# Editing a minibinder against a Bacillaceae dUTPase

A tryptophan in a loop is the most distinctive residue of this site on a Bacillaceae dUTPase, an enzyme that hydrolyzes dUTP. Beside the loop lies a helical surface where valine and phenylalanine sit among charged side chains. The binder is a 75-residue minibinder with two helices joined by a loop.

Target sequence: MNLKKLFETQQVLRERIAYNGPDRFSKLVLALLVELGECANEHRSFKFWSTDQEPRTKKARQPYVDLEDAEFYNPMLEEYVDALHFVLELGIEKDYTPSTLNIWLVSEENITDSFLSVYEAVLEFELYSSPDNYDVLLFRFFELGLFLGFNWEQIEQAYYSKNQINHQRQDQGY

Starting binder: MTKREKLQALIIKKVKLKIEGAKVAKENGVDPDKIPFDKPLEDAPFKPTPEMIRLRDELLKTKKQIKEQKKKIRQ

Structure prediction before any mutation:
């Protein structure tokens, strides 16, 4: 995986937002944890109390007049790349932006444990923000993506599409 | 070093071994998703190099150490 373009792309949006307030690192950590939870909510397999435990991977984007004209998207992938935004921000915040990550391995954990491992990596990086702990976070996050059934191309395209929307929000004063 | 700090050091080591294993597999034209790095290399669809064998043995050892360390923490 080539991370250089992702970090460069994220850096441009960060400079447009130009946040000068307090507690940016802690707020980025909290935002990442929220988006991971939203991703798990779309995956649904942990909801043992429900009869609806299958991932939600195709949904019509509102508004539309006729269903045949509707734009469809993958809500689980959308939440995953929302989380990726904050993973990249955490690296930029601590001035650690590795250019590549070689990961083809699928986790030996189940999907619930994979999510928990990402949460653990986020909190460990919050506690001690070393390059090694960021590498673990990156590895666990992209390992989760593979476990969810995403490939690198899907993740990258969804990230750039979402990044373009975030730039449009800045143009509109969002 | 605390029990949690020791666990984190082992997790870092495991992740580094997985990254290096993927690199070595790529250099040898092997799909790392097809490599049983967590299993006997005798089952691999390729002839392992000495470096692949060393990395896999160290990965298996580290995985066992993590399991043992988690048990110590949960006591």
């Amino acid at each position: 995986m080539n991370l250089k373009k992702l970090f460069e792309t994220q850096q441009v949006l960060r400079e447009r937002i130009a946040y000068n307030g307090p507690d940016r690192f802690s707020k980025l950590v909290l935002a990442l944890l929220v988006e991971l939870g939203e991703c798990a909510n779309e995956h649904r397999s942990f909801k043992f109390w429900s009869t609806d435990q299958e991932p939600r991977t195709k949904k019509a984007r509102q508004p539309y007049v006729d269903l045949e004209d509707a734009e469809f998207y993958n809500p689980m992938l959308e939440e995953y790349v929302d989380a990726l935004h904050f993973v990249l921000e955490l690296g930029i915040e601590k001035d650690y932006t590795p250019s590549t990550l070689n990961i083809w391995l699928v986790s030996e954990e189940n999907i619930t444990d994979s999510f928990l491992s990402v949460y653990e990596a986020v909190l460990e990086f919050e506690l001690y923000s070393s390059p090694d702990n960021y590498d673990v976070l990156l590895f666990r996050f992209f390992e989760l993506g593979l476990f969810l059934g995403f490939n690198w191309e899907q993740i990258e395209q969804a990230y750039y599409s979402k990044n373009q929307i975030n730039h449009q929000r800045q143009d509109q004063g969002y | 070093m605390t029990k949690r700090e020791k666990l984190q050091a082992l997790i870092i080591k495991k992740v580094k071994l997985k990254i290096e294993g993927a690199k070595v597999a790529k250099e040898n034209g092997v799909d790392p998703d097809k490599i049983p790095f967590d299993k006997p290399l005798e089952d691999a669809p390729f002839k392992p190099t000495p470096e692949m064998i060393r990395l896999r043995d160290e990965l298996l050892k580290t995985k066992k150490q993590i399991k043992e360390q988690k048990k110590k923490i949960r006591q």

The structures and binding effects described here all come from a prediction model, so treat them as plausible estimates that have not been measured. Each variant is made from the reference, the best design so far, and compared with it.

## Ile12→Gln

What does glutamine do at position 12, in the binder's first helix?

Result: Ile12→Gln is predicted to bind far worse, and the starting design remains the reference. Ile12 rests against the target's Asp132 and Val136, whereas the variant cannot be placed reliably on the target. A polar amide is probably a poor cover for the nonpolar Val136.

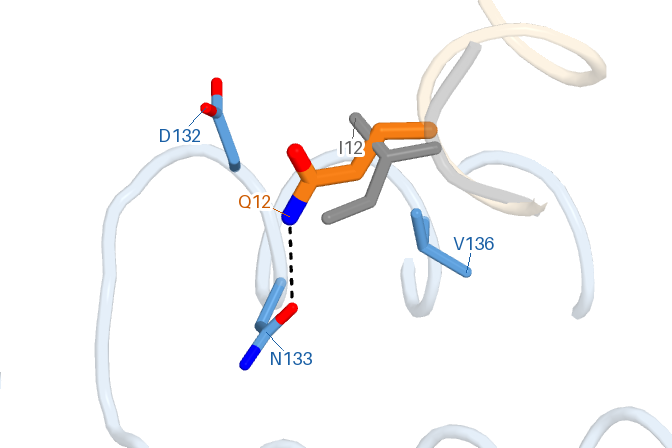
Ile12→Gln with target Asp132, Asn133 and Val136, showing the old side chain in gray, the new one in orange and target residues in blue. Here and below, any dashes link polar atoms that lie close in one sampled model; the text goes by what most predictions agree on, which may be fewer bonds.

## Asp33→Lys

How does reversing a charge in the binder's loop affect the design?

Result: The calculation strongly disfavors Asp33→Lys. Aspartate hydrogen-bonds to the backbone of target Leu105, and with lysine no dependable complex emerges. A carboxylate can accept a hydrogen bond from a backbone NH and a lysine side chain cannot, which may explain the loss.

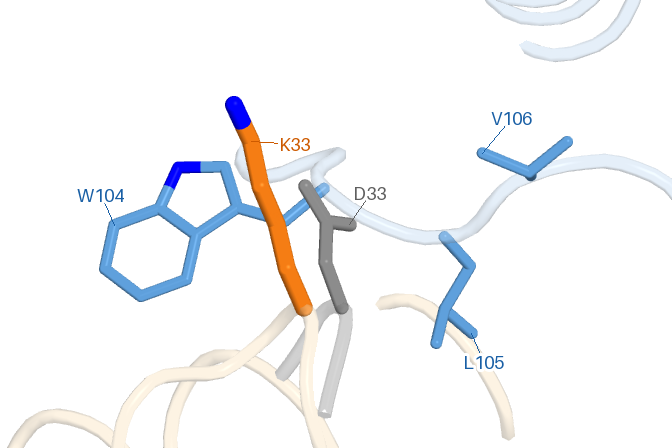
Asp33→Lys, overlaid on the reference's pose, with target Trp104, Leu105 and Val106.

## Ala25→Leu

What follows when alanine in the first helix grows into leucine?

Result: Ala25→Leu is predicted to be helpful, and this variant becomes the reference. Alanine has no consistent contact with the target, but leucine reaches target Trp104, whose broad ring suits a nonpolar partner.

In the binder's loop, Pro36 now meets target Val106, and Phe37 lies against target Leu105 and forms a backbone hydrogen bond with it. Target Glu108 loses both its salt bridge to binder Lys14 and its like-charge encounter with binder Asp38. Covering the tryptophan plausibly helps the two loops settle together.

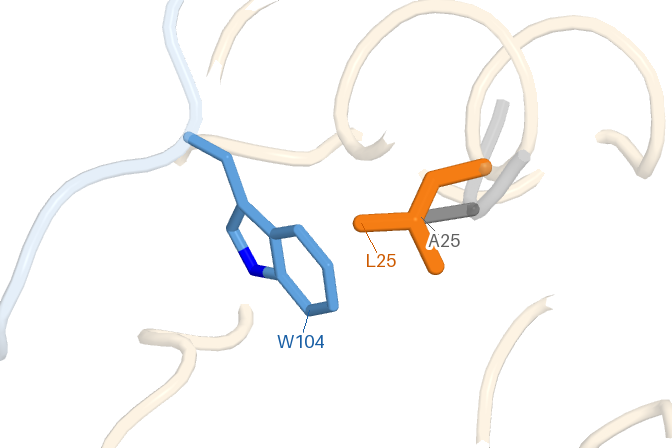
Ala25→Leu with target Trp104.

## Pro36→Arg

How does arginine compare with proline at this position in the binder's loop?

Result: Pro36→Arg is inferior by the score. Proline sits against target Val106 and Ser107, while arginine only grazes Trp104 and Val106. Binder Phe37 loses its packing and backbone bond with target Leu105, and binder Lys26 loses its hydrogen bond to target Asn102. Proline's rigid ring may hold the loop in shape for backbone pairing.

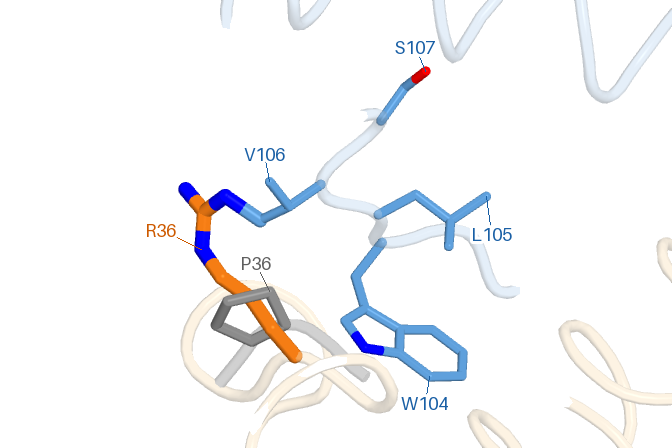
Pro36→Arg with target Trp104, Leu105, Val106 and Ser107.

## Leu55→Arg

What happens when a leucine in the binder's second helix becomes a charged residue?

Result: The predicted effect of Leu55→Arg is negative. Leucine only brushes target Trp104, and arginine finds no lasting partner. Elsewhere, binder Ala22 parts from target Ile103 and binder Pro36 from target Ser107. These losses apparently outweigh any relief from binder Lys18 moving away from the like-charged target Arg140.

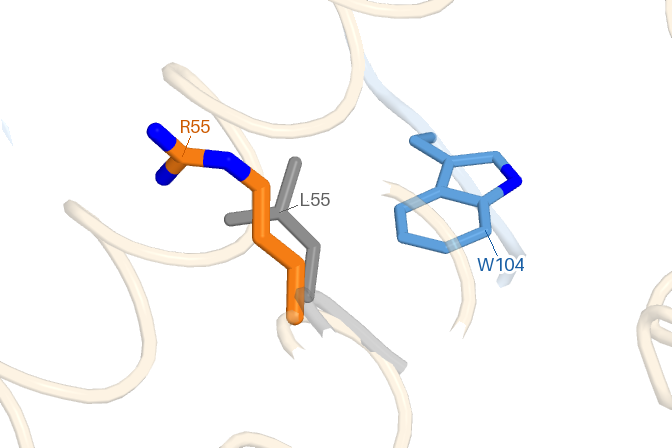
Leu55→Arg with target Trp104.

## Leu55→Gly

And if the same position has no side chain?

Result: Leu55→Gly is also predicted to bind worse. The light touch on target Trp104 goes, as do binder Phe37's packing with target Leu105 and binder Asp38's contacts with target Val106 and the Ser107 backbone. Both replacements disturb other positions, suggesting that Leu55 supports the binder's own fold.

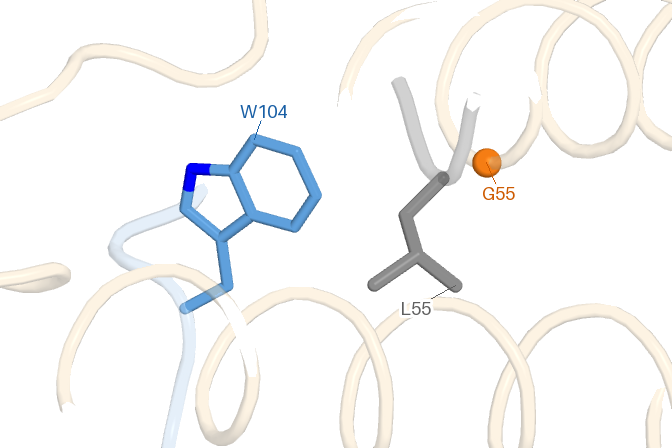
Leu55→Gly with target Trp104.

## Leu59→Ile

What comes of exchanging a second-helix leucine for its isomer?

Result: Leu59→Ile is superior by the score and is carried forward alongside Leu25. Both isomers lie against target Trp104, and no contact changes elsewhere, so the contacts do not explain the gain.

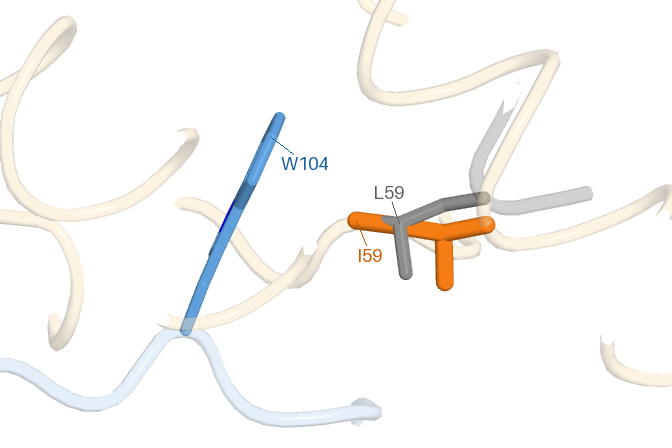
Leu59→Ile with target Trp104.

## Ala22→Arg

How does the design fare with arginine in place of this first-helix alanine?

Result: Ala22→Arg is predicted to be very harmful. Alanine nestles against target Asn102, Ile103 and Trp104, and the variant has no trustworthy docked arrangement. A space that fits a methyl group likely cannot take a long, charged side chain.

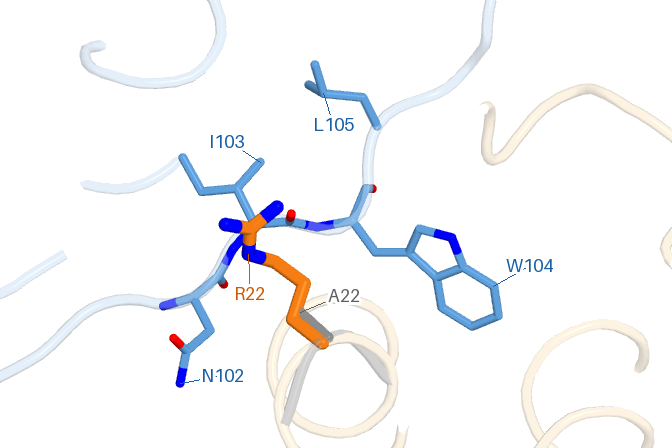
Ala22→Arg, overlaid on the reference's pose, with target Asn102, Ile103, Trp104 and Leu105.

## Gln8→Tyr, Leu25→Met and Ile59→Met

What is the joint effect of these edits across both binder helices?

Result: Together, Gln8→Tyr, Leu25→Met and Ile59→Met are far inferior by the score. Tyr8 keeps glutamine's contact with target Glu124 and adds Glu120, but gives up the hydrogen bond to target Asn133. Met25 still reaches target Trp104, while Met59 no longer does.

Binder Ile11 also leaves target Val136, and binder Ala22 leaves target Ile103. The lost bond and thinner packing could both matter, but no single edit can be blamed.

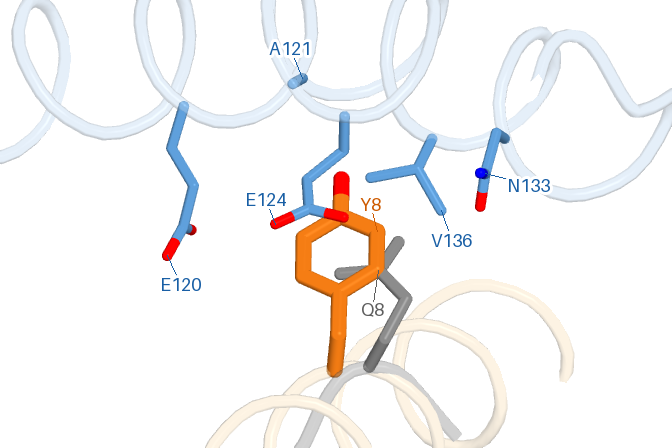
Gln8→Tyr with target Glu120, Ala121, Glu124, Asn133 and Val136.

## Gln8→His

What does histidine alone do at position 8 of the first helix?

Result: Gln8→His is disfavored by the calculation. Like glutamine, histidine touches target Glu124 and hydrogen-bonds to Asn133, and it also packs against that asparagine. However, binder Ile12 loses contact with target Val136. The stiffer ring may preserve the polar bond at the expense of nearby packing.

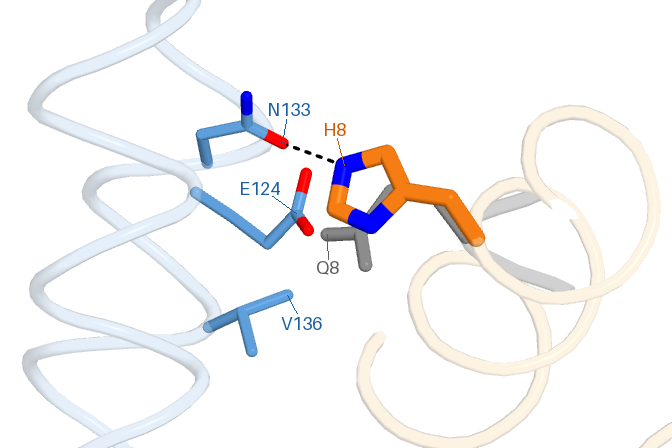
Gln8→His with target Glu124, Asn133 and Val136.

## Pro32→Phe

How does an aromatic ring serve in place of this proline in the binder's loop?

Result: With Pro32→Phe, the design is predicted to bind worse. Phenylalanine keeps proline's contact with target Trp104 and adds Ile103. Yet hydrogen bonds vanish from binder Lys26 to target Asn102 and from the binder's Ile35 backbone to target Trp104, and binder Pro36 slips off target Val106. The extra contact seems to cost the loop its shape.

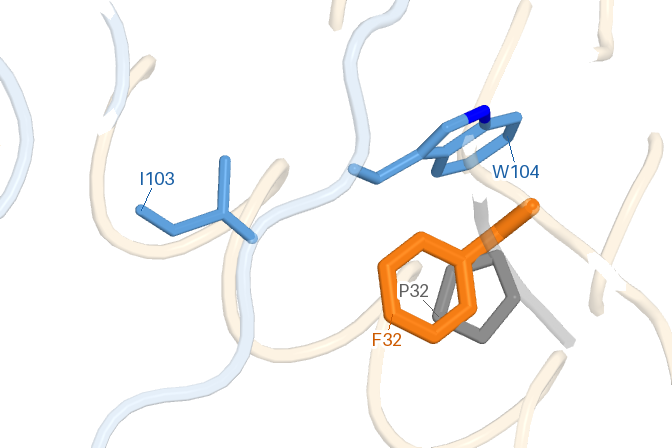
Pro32→Phe with target Ile103 and Trp104.

## Lys39→Arg, Ile59→Tyr and Lys63→Glu

What happens when a loop edit accompanies two in the second helix?

Result: Lys39→Arg, Ile59→Tyr and Lys63→Glu have a strongly negative predicted effect. Arg39 lacks lysine's contact with target Ser107, and Tyr59 meets target Val106 instead of Trp104. Position 63, which only skims target Val106 as lysine, now puts a negative charge near target Glu108.

Binder Pro36 loses its packing, and binder Phe37 loses its backbone bond to target Leu105. Repulsion and added bulk are both plausible causes, and this variant cannot separate them.

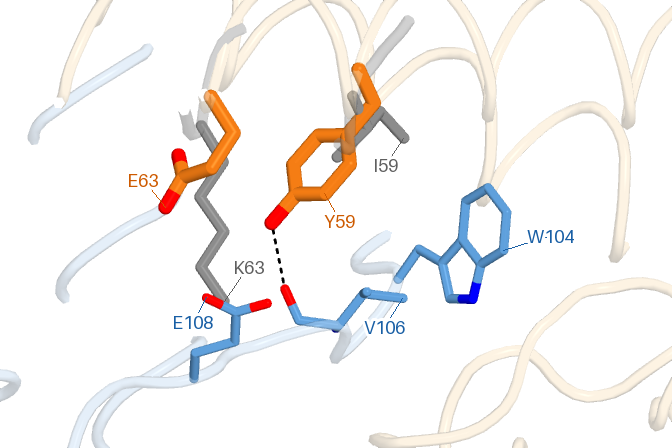
Ile59→Tyr and Lys63→Glu with target Trp104, Val106 and Glu108.

## Val15→Met

What does a longer nonpolar side chain do midway along the first helix?

Result: Val15→Met is predicted to be harmful. Methionine retains valine's contacts with target Val136 and Phe139 and extends to Asp135. Meanwhile, binder Ile12 loses target Val136 and binder Ile19 loses target Leu101. The longer chain may prop the helix away from the surface.

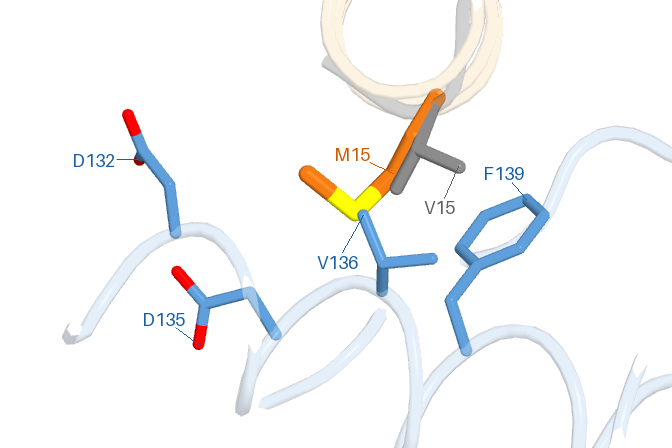
Val15→Met with target Asp132, Asp135, Val136 and Phe139.

## Ile11→Val, Ile19→Gln and Phe37→Ile

What happens when a loop edit accompanies two in the first helix?

Result: The calculation favors Ile11→Val, Ile19→Gln and Phe37→Ile together, and all three enter the reference. Val11 maintains the contact with target Val136. Gln19 still lies against target Leu101 and Phe139, and now also touches Asn102 and hydrogen-bonds to its backbone. Ile37 gives up target Val106 but retains Trp104, Leu105 and the backbone pairing.

The new hydrogen bond is an appealing explanation, since glutamine can pack with its stem and bond with its tip. Still, none of these edits is tested alone.

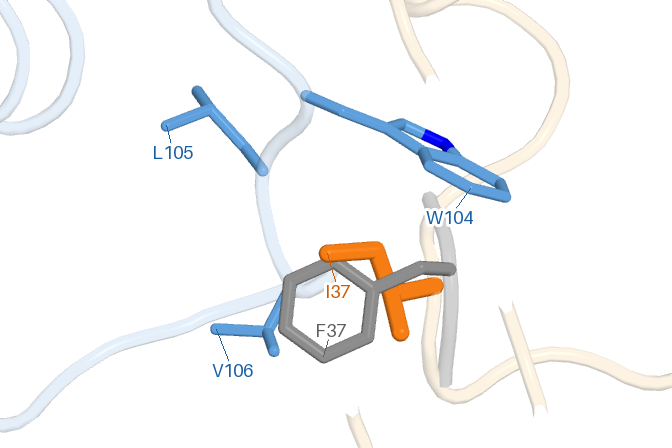
Phe37→Ile with target Trp104, Leu105 and Val106.

## Lys16→Leu

How does a nonpolar residue compare with this first-helix lysine?

Result: Lys16→Leu is predicted to bind much worse, so the reference stands. Lysine forms a salt bridge with target Asp132, and with leucine the binder's placement becomes uncertain. Leucine cannot pair with a carboxylate, so the edit probably removes an important anchor.

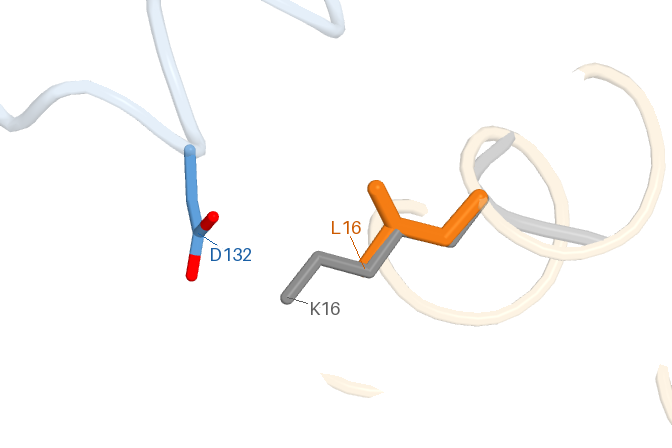
Lys16→Leu, overlaid on the reference's pose, with target Asp132.

## The best design

Final binder: MTKREKLQALVIKKVKLKQEGAKVLKENGVDPDKIPIDKPLEDAPFKPTPEMIRLRDEILKTKKQIKEQKKKIRQ

This design carries Ile11→Val, Ile19→Gln, Ala25→Leu, Phe37→Ile and Leu59→Ile. It is far superior to the starting design by the score, and its interface is modelled with confidence.

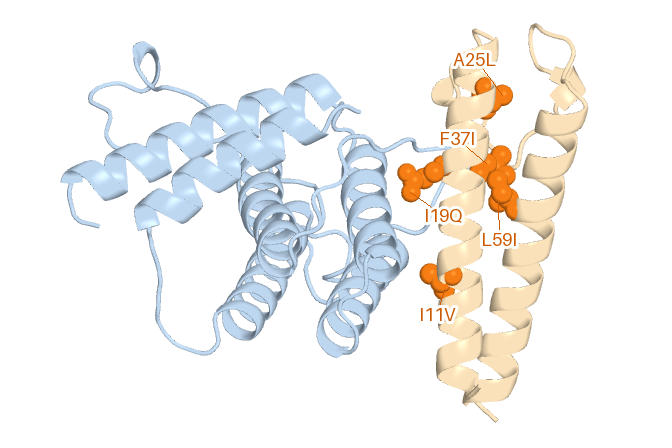
The final complex, with the target in pale blue, the binder in pale orange and side chains that differ from the start as orange spheres.

## What this target wants from a binder

The predictions favor surrounding target Trp104 with nonpolar side chains, here binder Leu25, Pro32, Ile37 and Ile59, with further packing from Arg56 and a small alanine at position 22. In the binder's loop they favor prolines at 32 and 36, aspartate at 33, and backbone pairing between position 37 and target Leu105. Leucine is preferred at binder position 55 despite its minimal contact.

Along the first helix, binder Val11, Ile12 and Val15 cover the target's Val136 and Phe139 patch with compact, branched side chains. Polar partners flank them: binder Gln8 bonds to target Asn133, binder Gln19 bonds to the target's Asn102 backbone, and binder Lys16 and Lys18 pair with target Asp132 and Glu143, respectively.

On the binder, the predictions discourage a polar residue at 12, longer side chains at 15 or 22, rings at 8, removing the charge at 16 and reversing it at 33. An added contact tends to be disfavored when existing packing or hydrogen bonds are lost elsewhere along the first helix or the loop.